Q: What is the target, and where is its site?

A: It is a winged helix-turn-helix domain-containing protein from Clostridia, possibly just one domain of it. The site spans a helical face and the neighbouring strands and loops.

Q: Here is the target sequence: MDEAAVQELVAFMKQGTYERLAPIDMPATLNKPNELSFPGLRIHLKEQTVYLNDIPVPLSRYEFFTLCFLAGHPGWVFSKEQIYEAVWKEAGENCGTAVTNVVSQIRRKLKQEKPAEGFVRTVIGMGYKFMPGSL

And here is the starting 68-residue minibinder: RAALFARFRELMAQGTREAYEEMEEVAVDIEDSLARDNLSGINVSGDFAEWDRLQQEAVPVIDRILNQ

Folding the sequences together gives this model.
Amino acid sequence: MDEAAVQELVAFMKQGTYERLAPIDMPATLNKPNELSFPGLRIHLKEQTVYLNDIPVPLSRYEFFTLCFLAGHPGWVFSKEQIYEAVWKEAGENCGTAVTNVVSQIRRKLKQEKPAEGFVRTVIGMGYKFMPGSL
Amino acid sequence: RAALFARFRELMAQGTREAYEEMEEVAVDIEDSLARDNLSGINVSGDFAEWDRLQQEAVPVIDRILNQ
Repeated sequence: MDEAAVQELVAFMKQGTYERLAPIDMPATLNKPNELSFPGLRIHLKEQTVYLNDIPVPLSRYEFFTLCFLAGHPGWVFSKEQIYEAVWKEAGENCGTAVTNVVSQIRRKLKQEKPAEGFVRTVIGMGYKFMPGSL
Repeated sequence: RAALFARFRELMAQGTREAYEEMEEVAVDIEDSLARDNLSGINVSGDFAEWDRLQQEAVPVIDRILNQ
């Protein structure tokens, strides 16, 4: 494999070629399915609605986007700065109170009886993660 | 909120898996207390900074517990 072919393949992988390769029949939306489903929790991305045990749960804009970001990466730990940048689309300096507030509201609205065992979990010193519930 | 910080320090000093499980619950209680006060317009910058420091102190303790 010659060097020019390798470099073209690398450039193809890095840039807007991926956008052009997206199927034309797929909506120009998030790269996630239209629904994220977990035991006891359903998230409808396009409708921006959340159901806890089939009951709609009203979330604010930032609460919904934060939940979607975390639930789109189950088990991954994100720092407060990473969450802020992904959801607020700004650099994460001085972001800790905003993210902490949003996570607190999400946990309350999802009725986590033991917050350390619910959907959105604090990882001490690291940030937050989403864990799908188990029965 | 001072009682929650004190409890978290007590659990950190114990260094057991059971203490770690309670540390996770206390951490959420601290975060909920900070969130409630911040939404009410109370200045939480000092307590938030203390919480950040306390979490950093806890990381090596937690690593030891989880990597046993």

How do they meet?

A: On binder helix 2, E31 reaches target R107, T122 and Y128, and D32 meets target S104. Binder F8, A27, Q55 and I62 gather around target I124. All structures and outcomes here are computed rather than measured, with each replacement's effect inferred from how the predicted interface scores. Every step starts from the parent sequence, the best design so far.

Q: What does Q55W do in binder helix 3?

A: It scores below the parent sequence. Glutamine hydrogen-bonds to the backbone of target G125. Tryptophan touches more of the target but gives up that bond, and binder D52 loses its salt bridge to target K80. The added bulk seems a poor trade for these polar links.

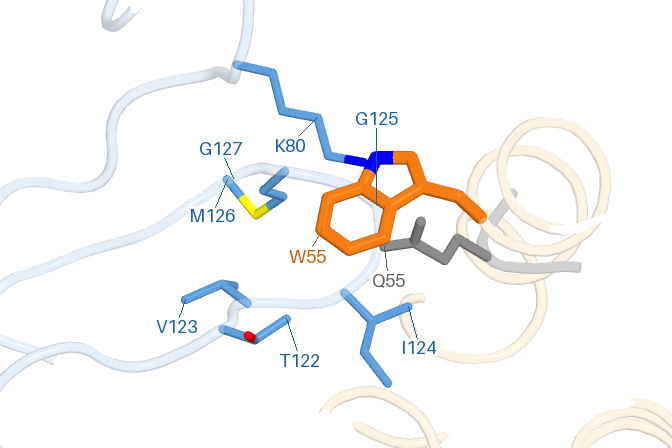
Q55W is shown near target K80, I124 and G125, with the old side chain gray, the new one orange and target residues blue. Each close-up shows one of several predicted models, with close polar atoms joined by dashes; a bond that most other predictions lack is treated as absent in the text.

Q: And V28D, in helix 2?

A: It is predicted to impair binding. Valine rests against target R107 and P115. Aspartate gains a salt bridge to R107 and hydrogen bonds to target T122, but leaves P115, and binder D52 loses its bridge. Stripping water from the new charge may cost more than its bonds repay.

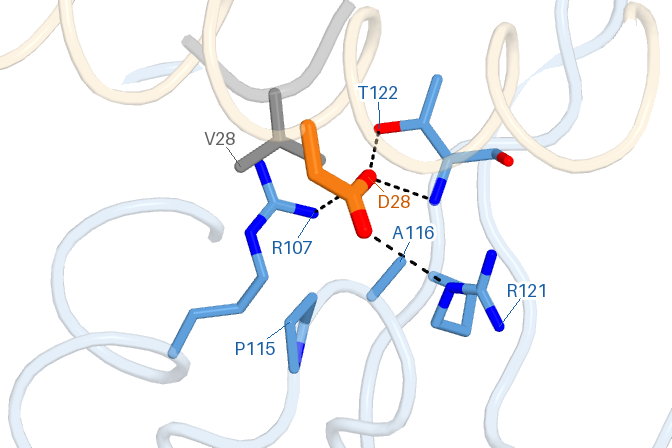
V28D is shown with target R107, P115 and T122.

Q: How do F48M and D63E fare together in helix 3?

A: They score above the parent sequence and are carried forward. The flexible methionine keeps phenylalanine's contacts with target T97 and T100, though not G96, and binder N38 now reaches T97. Position 63 has no stable contact before or after. Neither replacement can be credited alone.

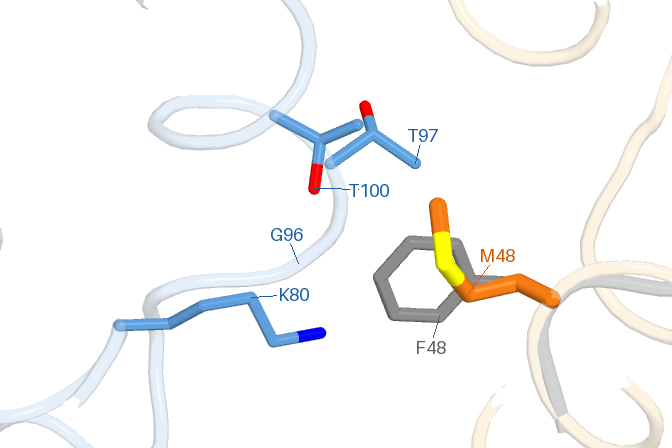
F48M is shown with target G96, T97 and T100.

Q: What about A27V with E31Q in helix 2?

A: The pair is predicted to be strongly deleterious, and the binder can no longer be placed reliably. Binder E31 forms a salt bridge with target R107 and hydrogen bonds with T122 and Y128, while A27 lies against target I124. Removing the charge or crowding I124 could each be responsible.

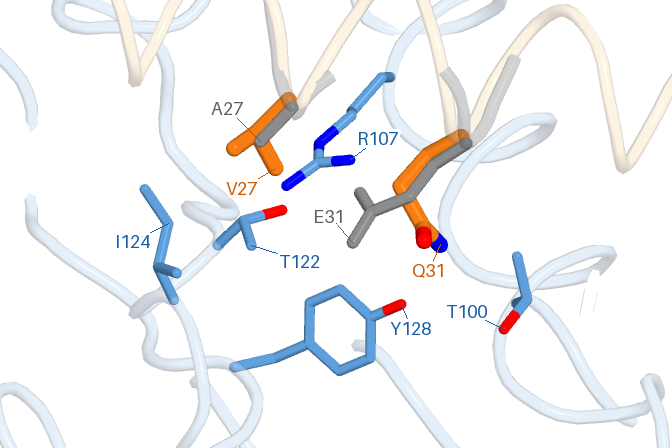
E31Q and A27V are overlaid on the earlier pose beside target R107, I124 and Y128.

Q: And E24R, E25Q and E31M along that helix?

A: This step scores far below the parent sequence, with no dependable pose. Beforehand, binder E24 only grazes the target and E25 touches target P115. Methionine cannot reproduce E31's polar bonds, a plausible cause, although the three replacements are not separated.

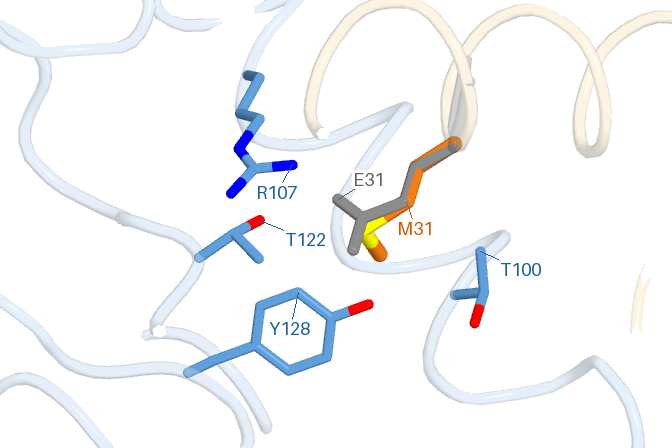
E31M is overlaid on the earlier pose beside target R107, T122 and Y128.

Q: What comes of S40G, also in helix 2?

A: It is predicted to improve binding and joins the parent sequence. Neither serine nor glycine makes a lasting contact with the target, so the contacts do not explain the gain.

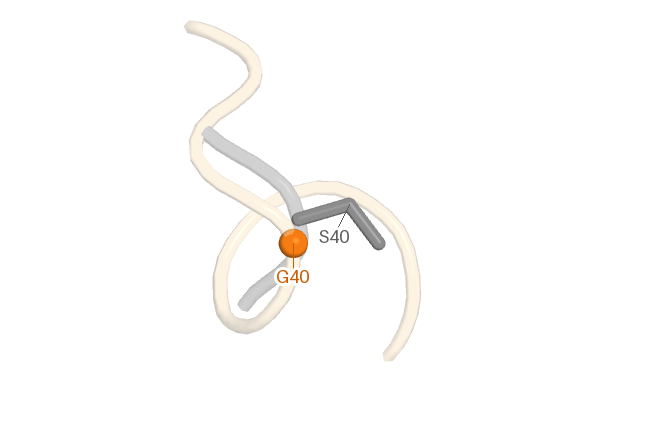
S40G is shown with no target residue near enough to draw.

Q: Does M23I, earlier in that helix, matter?

A: It scores far below the parent sequence. Both side chains merely brush target I124, but binder N38 loses a hydrogen bond to target T97. Isoleucine branches close to the backbone and might disturb how the helix sits.

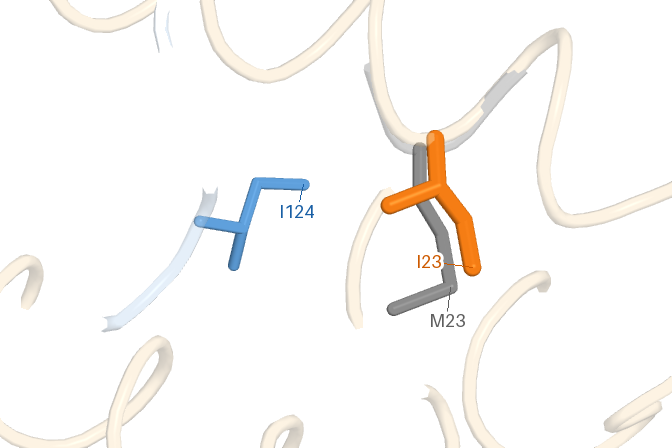
M23I is shown with target I124.

Q: How about V59T in helix 3?

A: Predicted binding is greatly impaired. Valine nestles against target G125, whereas threonine hardly reaches it, and binder Q56 loses a hydrogen bond to that glycine's backbone. Since the two side chains have similar shapes, the spot appears to favor a methyl group over a hydroxyl.

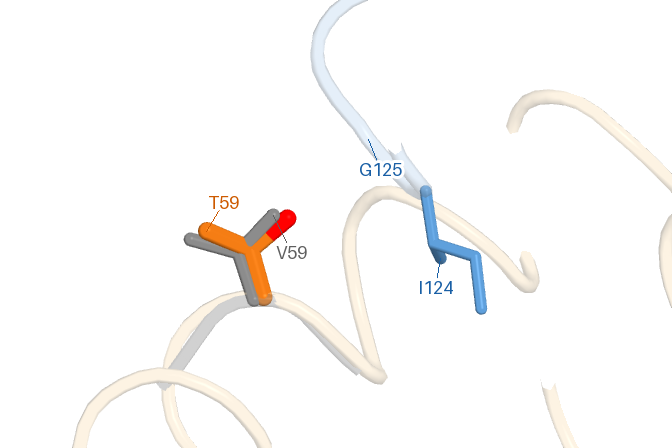
V59T is shown with target I124 and G125.

Q: Back in helix 2, what does D32Y do?

A: It is predicted to be highly deleterious. Aspartate's hydrogen bond to target S104 gives way to tyrosine leaning on target R108. Binder E31 also loses packing against target T122, and binder N38 its bond to T97 and packing against N101. The large ring probably unsettles this stretch of the interface.

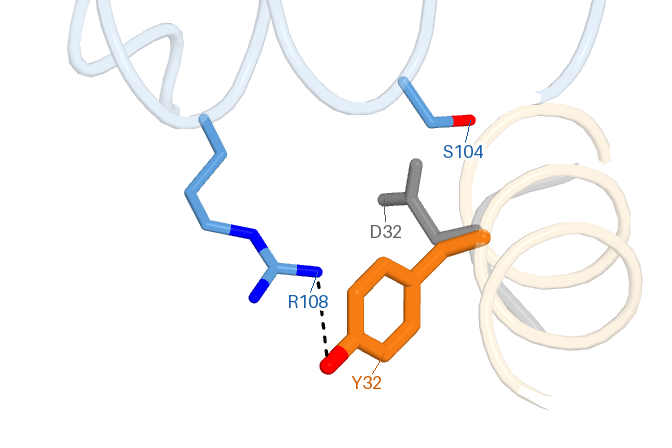
D32Y is shown with target S104 and R108.

Q: And D32L?

A: It scores far below the parent sequence, and its placement is uncertain. Leucine is nearer aspartate's size, but its side chain cannot hydrogen-bond to target S104, which suggests that polarity matters here.

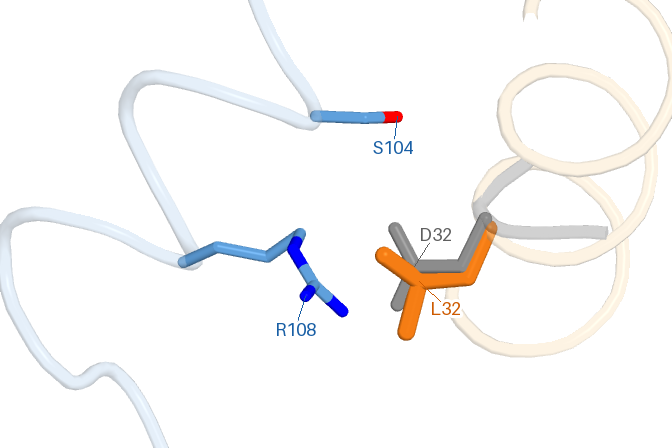
D32L is shown with target S104 and R108.

Q: What of D32H with its helix neighbour A35T?

A: Together they are predicted to impair binding severely, and no trustworthy pose emerges. Histidine is polar, but may lack the shape or charge that suits aspartate beside target S104. Threonine may also crowd the place where alanine meets target N101.

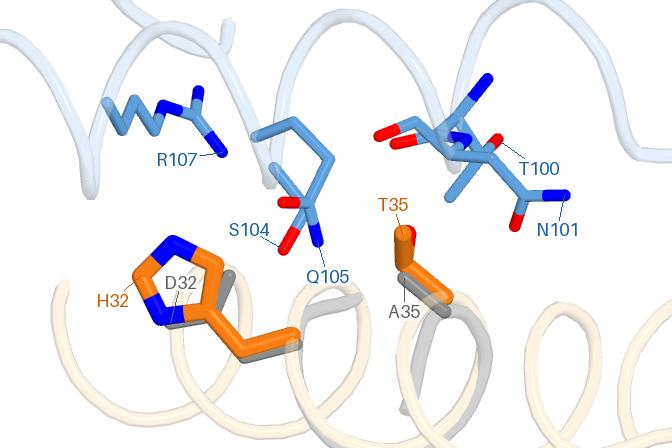
D32H and A35T are overlaid on the earlier pose beside target N101 and S104.

Q: How does N38S in helix 2 do with V44S in the following loop?

A: That step scores far below the parent sequence. Asparagine hydrogen-bonds to target T97 and lies against T97 and N101, while the shorter serine offers only a bond to N101. Position 44 loses its faint touch on T97, and binder L39 parts from target Q105. Thinner packing along this target helix may be the cause.

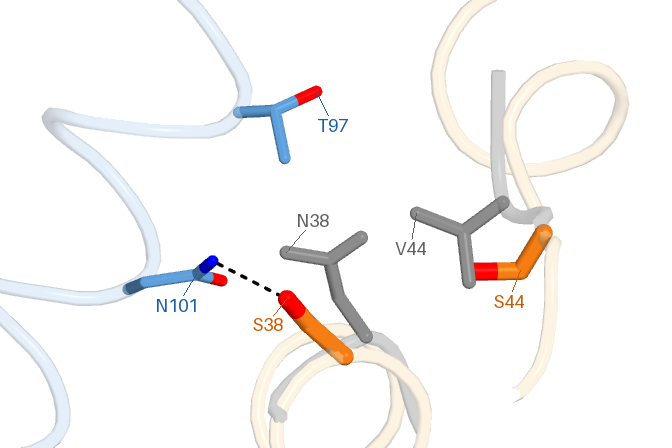
N38S and V44S are shown with target T97 and N101.

Q: And Y20L, near the start of helix 2?

A: The prediction is strongly deleterious. Tyrosine only skims target I124, and leucine has no consistent contact. Farther along, binder N38 loses its bond to target T97 and L39 its contact with target Q105, so the ring may support the interface indirectly.

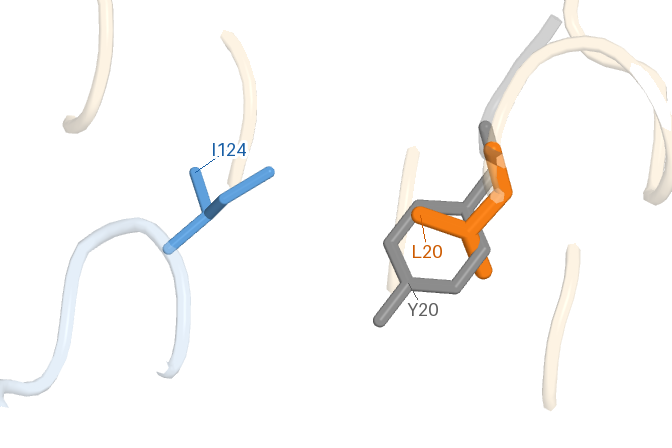
Y20L is shown with target I124.

Q: What happens with E31A alone?

A: It is predicted to impair binding greatly, leaving no reliable pose. Alanine has neither the reach nor the carboxylate to engage target R107, T122 and Y128. This isolates position 31 and suggests that losing glutamate could suffice to explain the earlier steps that replace it.

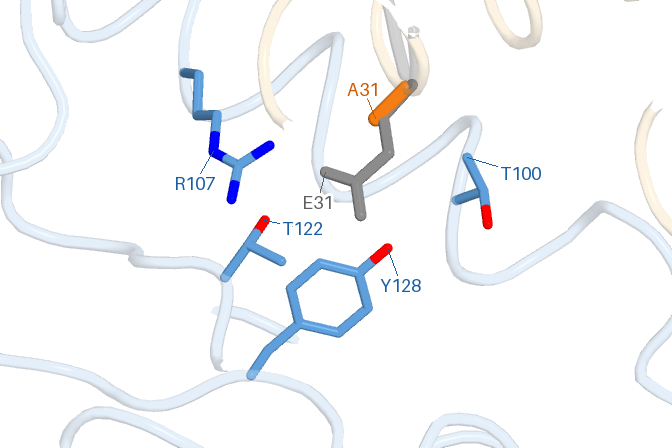
E31A is overlaid on the earlier pose beside target R107, T122 and Y128.

Q: What about E24K in helix 2, V44T in the loop and S45E in helix 3?

A: The combination is predicted to be beneficial, and all three enter the parent sequence. K24 only grazes target A116 and I124, while T44 and E45 make no stable contact. Elsewhere, binder L39, I62 and E63 gain contacts with target N101, Y18 and T17, respectively. Binder A35 leaves N101, and target T97 loses its bond from N38 and packing from M48. The binder seems to settle differently, though no single replacement can take the credit.

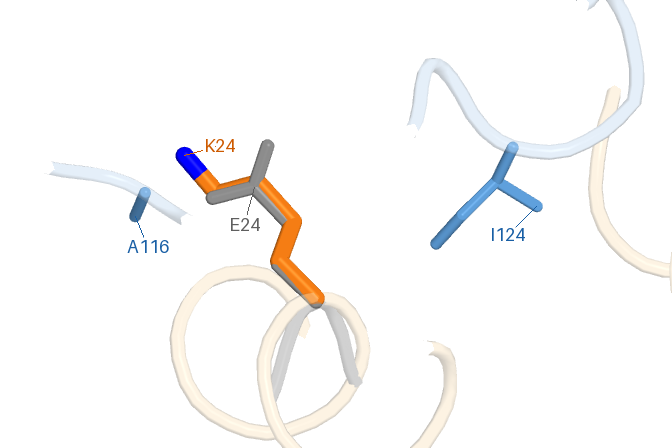
E24K is shown near target A116 and I124, with the old binder overlaid on the new pose.

Q: And E31H with L66F, near the end of helix 3?

A: They score far below the parent sequence, with no convincing placement. Histidine lacks the negative charge that pairs with target R107, which is the likelier problem given E31A. Binder L66 rests on target Y18, and the effect of phenylalanine alone is unknown.

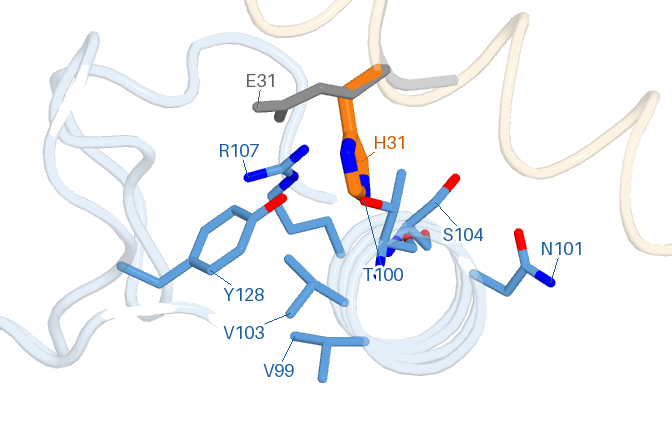
E31H is overlaid on the earlier pose beside target T100, R107 and Y128.

Q: What does E25Q do by itself?

A: It scores below the parent sequence. Glutamate lightly touches target K114, P115 and A116, while glutamine settles against A116. Binder A35 regains packing on target N101 as N38 loses it. A lost attraction to the positive K114 might contribute, though no salt bridge is modelled there.

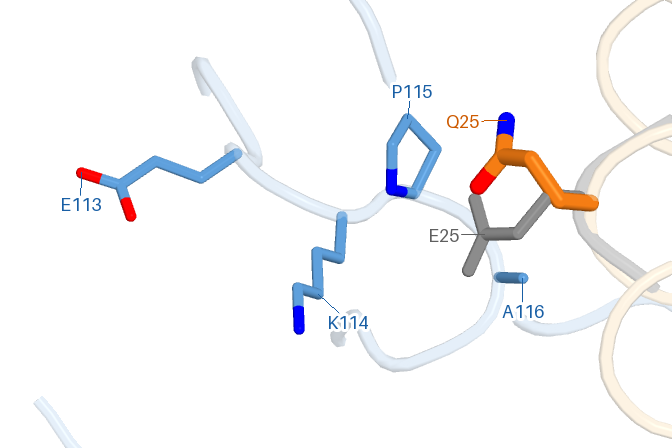
E25Q is shown with target K114, P115 and A116.

Q: Which design comes out best overall?

A: The one carrying E24K, S40G, V44T, S45E, F48M and D63E. It scores far above the start, and its interface is predicted with confidence. Its sequence is: RAALFARFRELMAQGTREAYEEMKEVAVDIEDSLARDNLGGINTEGDMAEWDRLQQEAVPVIERILNQ

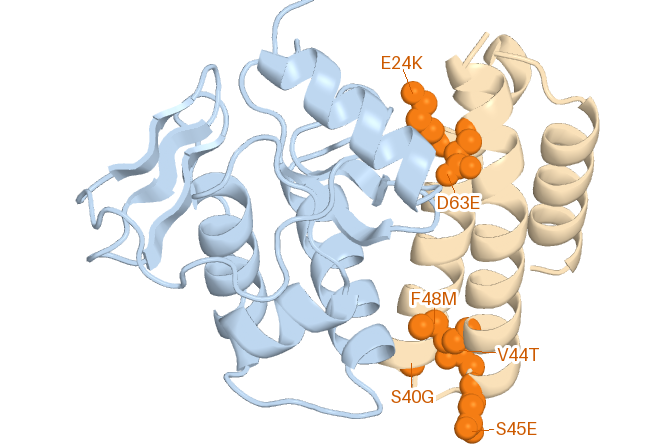
The final complex is shown with the target pale blue, the binder pale orange and side chains that differ from the start as orange spheres.

Q: So what does this target want from a binder?

A: The predictions favor glutamate at binder position 31, pairing with target R107 and hydrogen-bonding to T122 and Y128, and aspartate at 32, bonding to target S104. Around these, they favor nonpolar contacts from binder F8, A27 and I62 to target I124, from V28 to target R107 and P115, and from V59 to target G125.

Binder Q55 supplies an amide for the backbone of target G125, and D52 a negative charge for target K80. In the best design, binder N38 and L39 line the target helix bearing N101, while I62, E63 and L66 meet the target loop around Y18.

The predictions argue against replacing either acid at 31 or 32, putting tryptophan at 55, or making the valines at 28 and 59 polar. They also favor keeping binder Y20, M23, E25 and G40, so a position with little target contact is not necessarily free to change.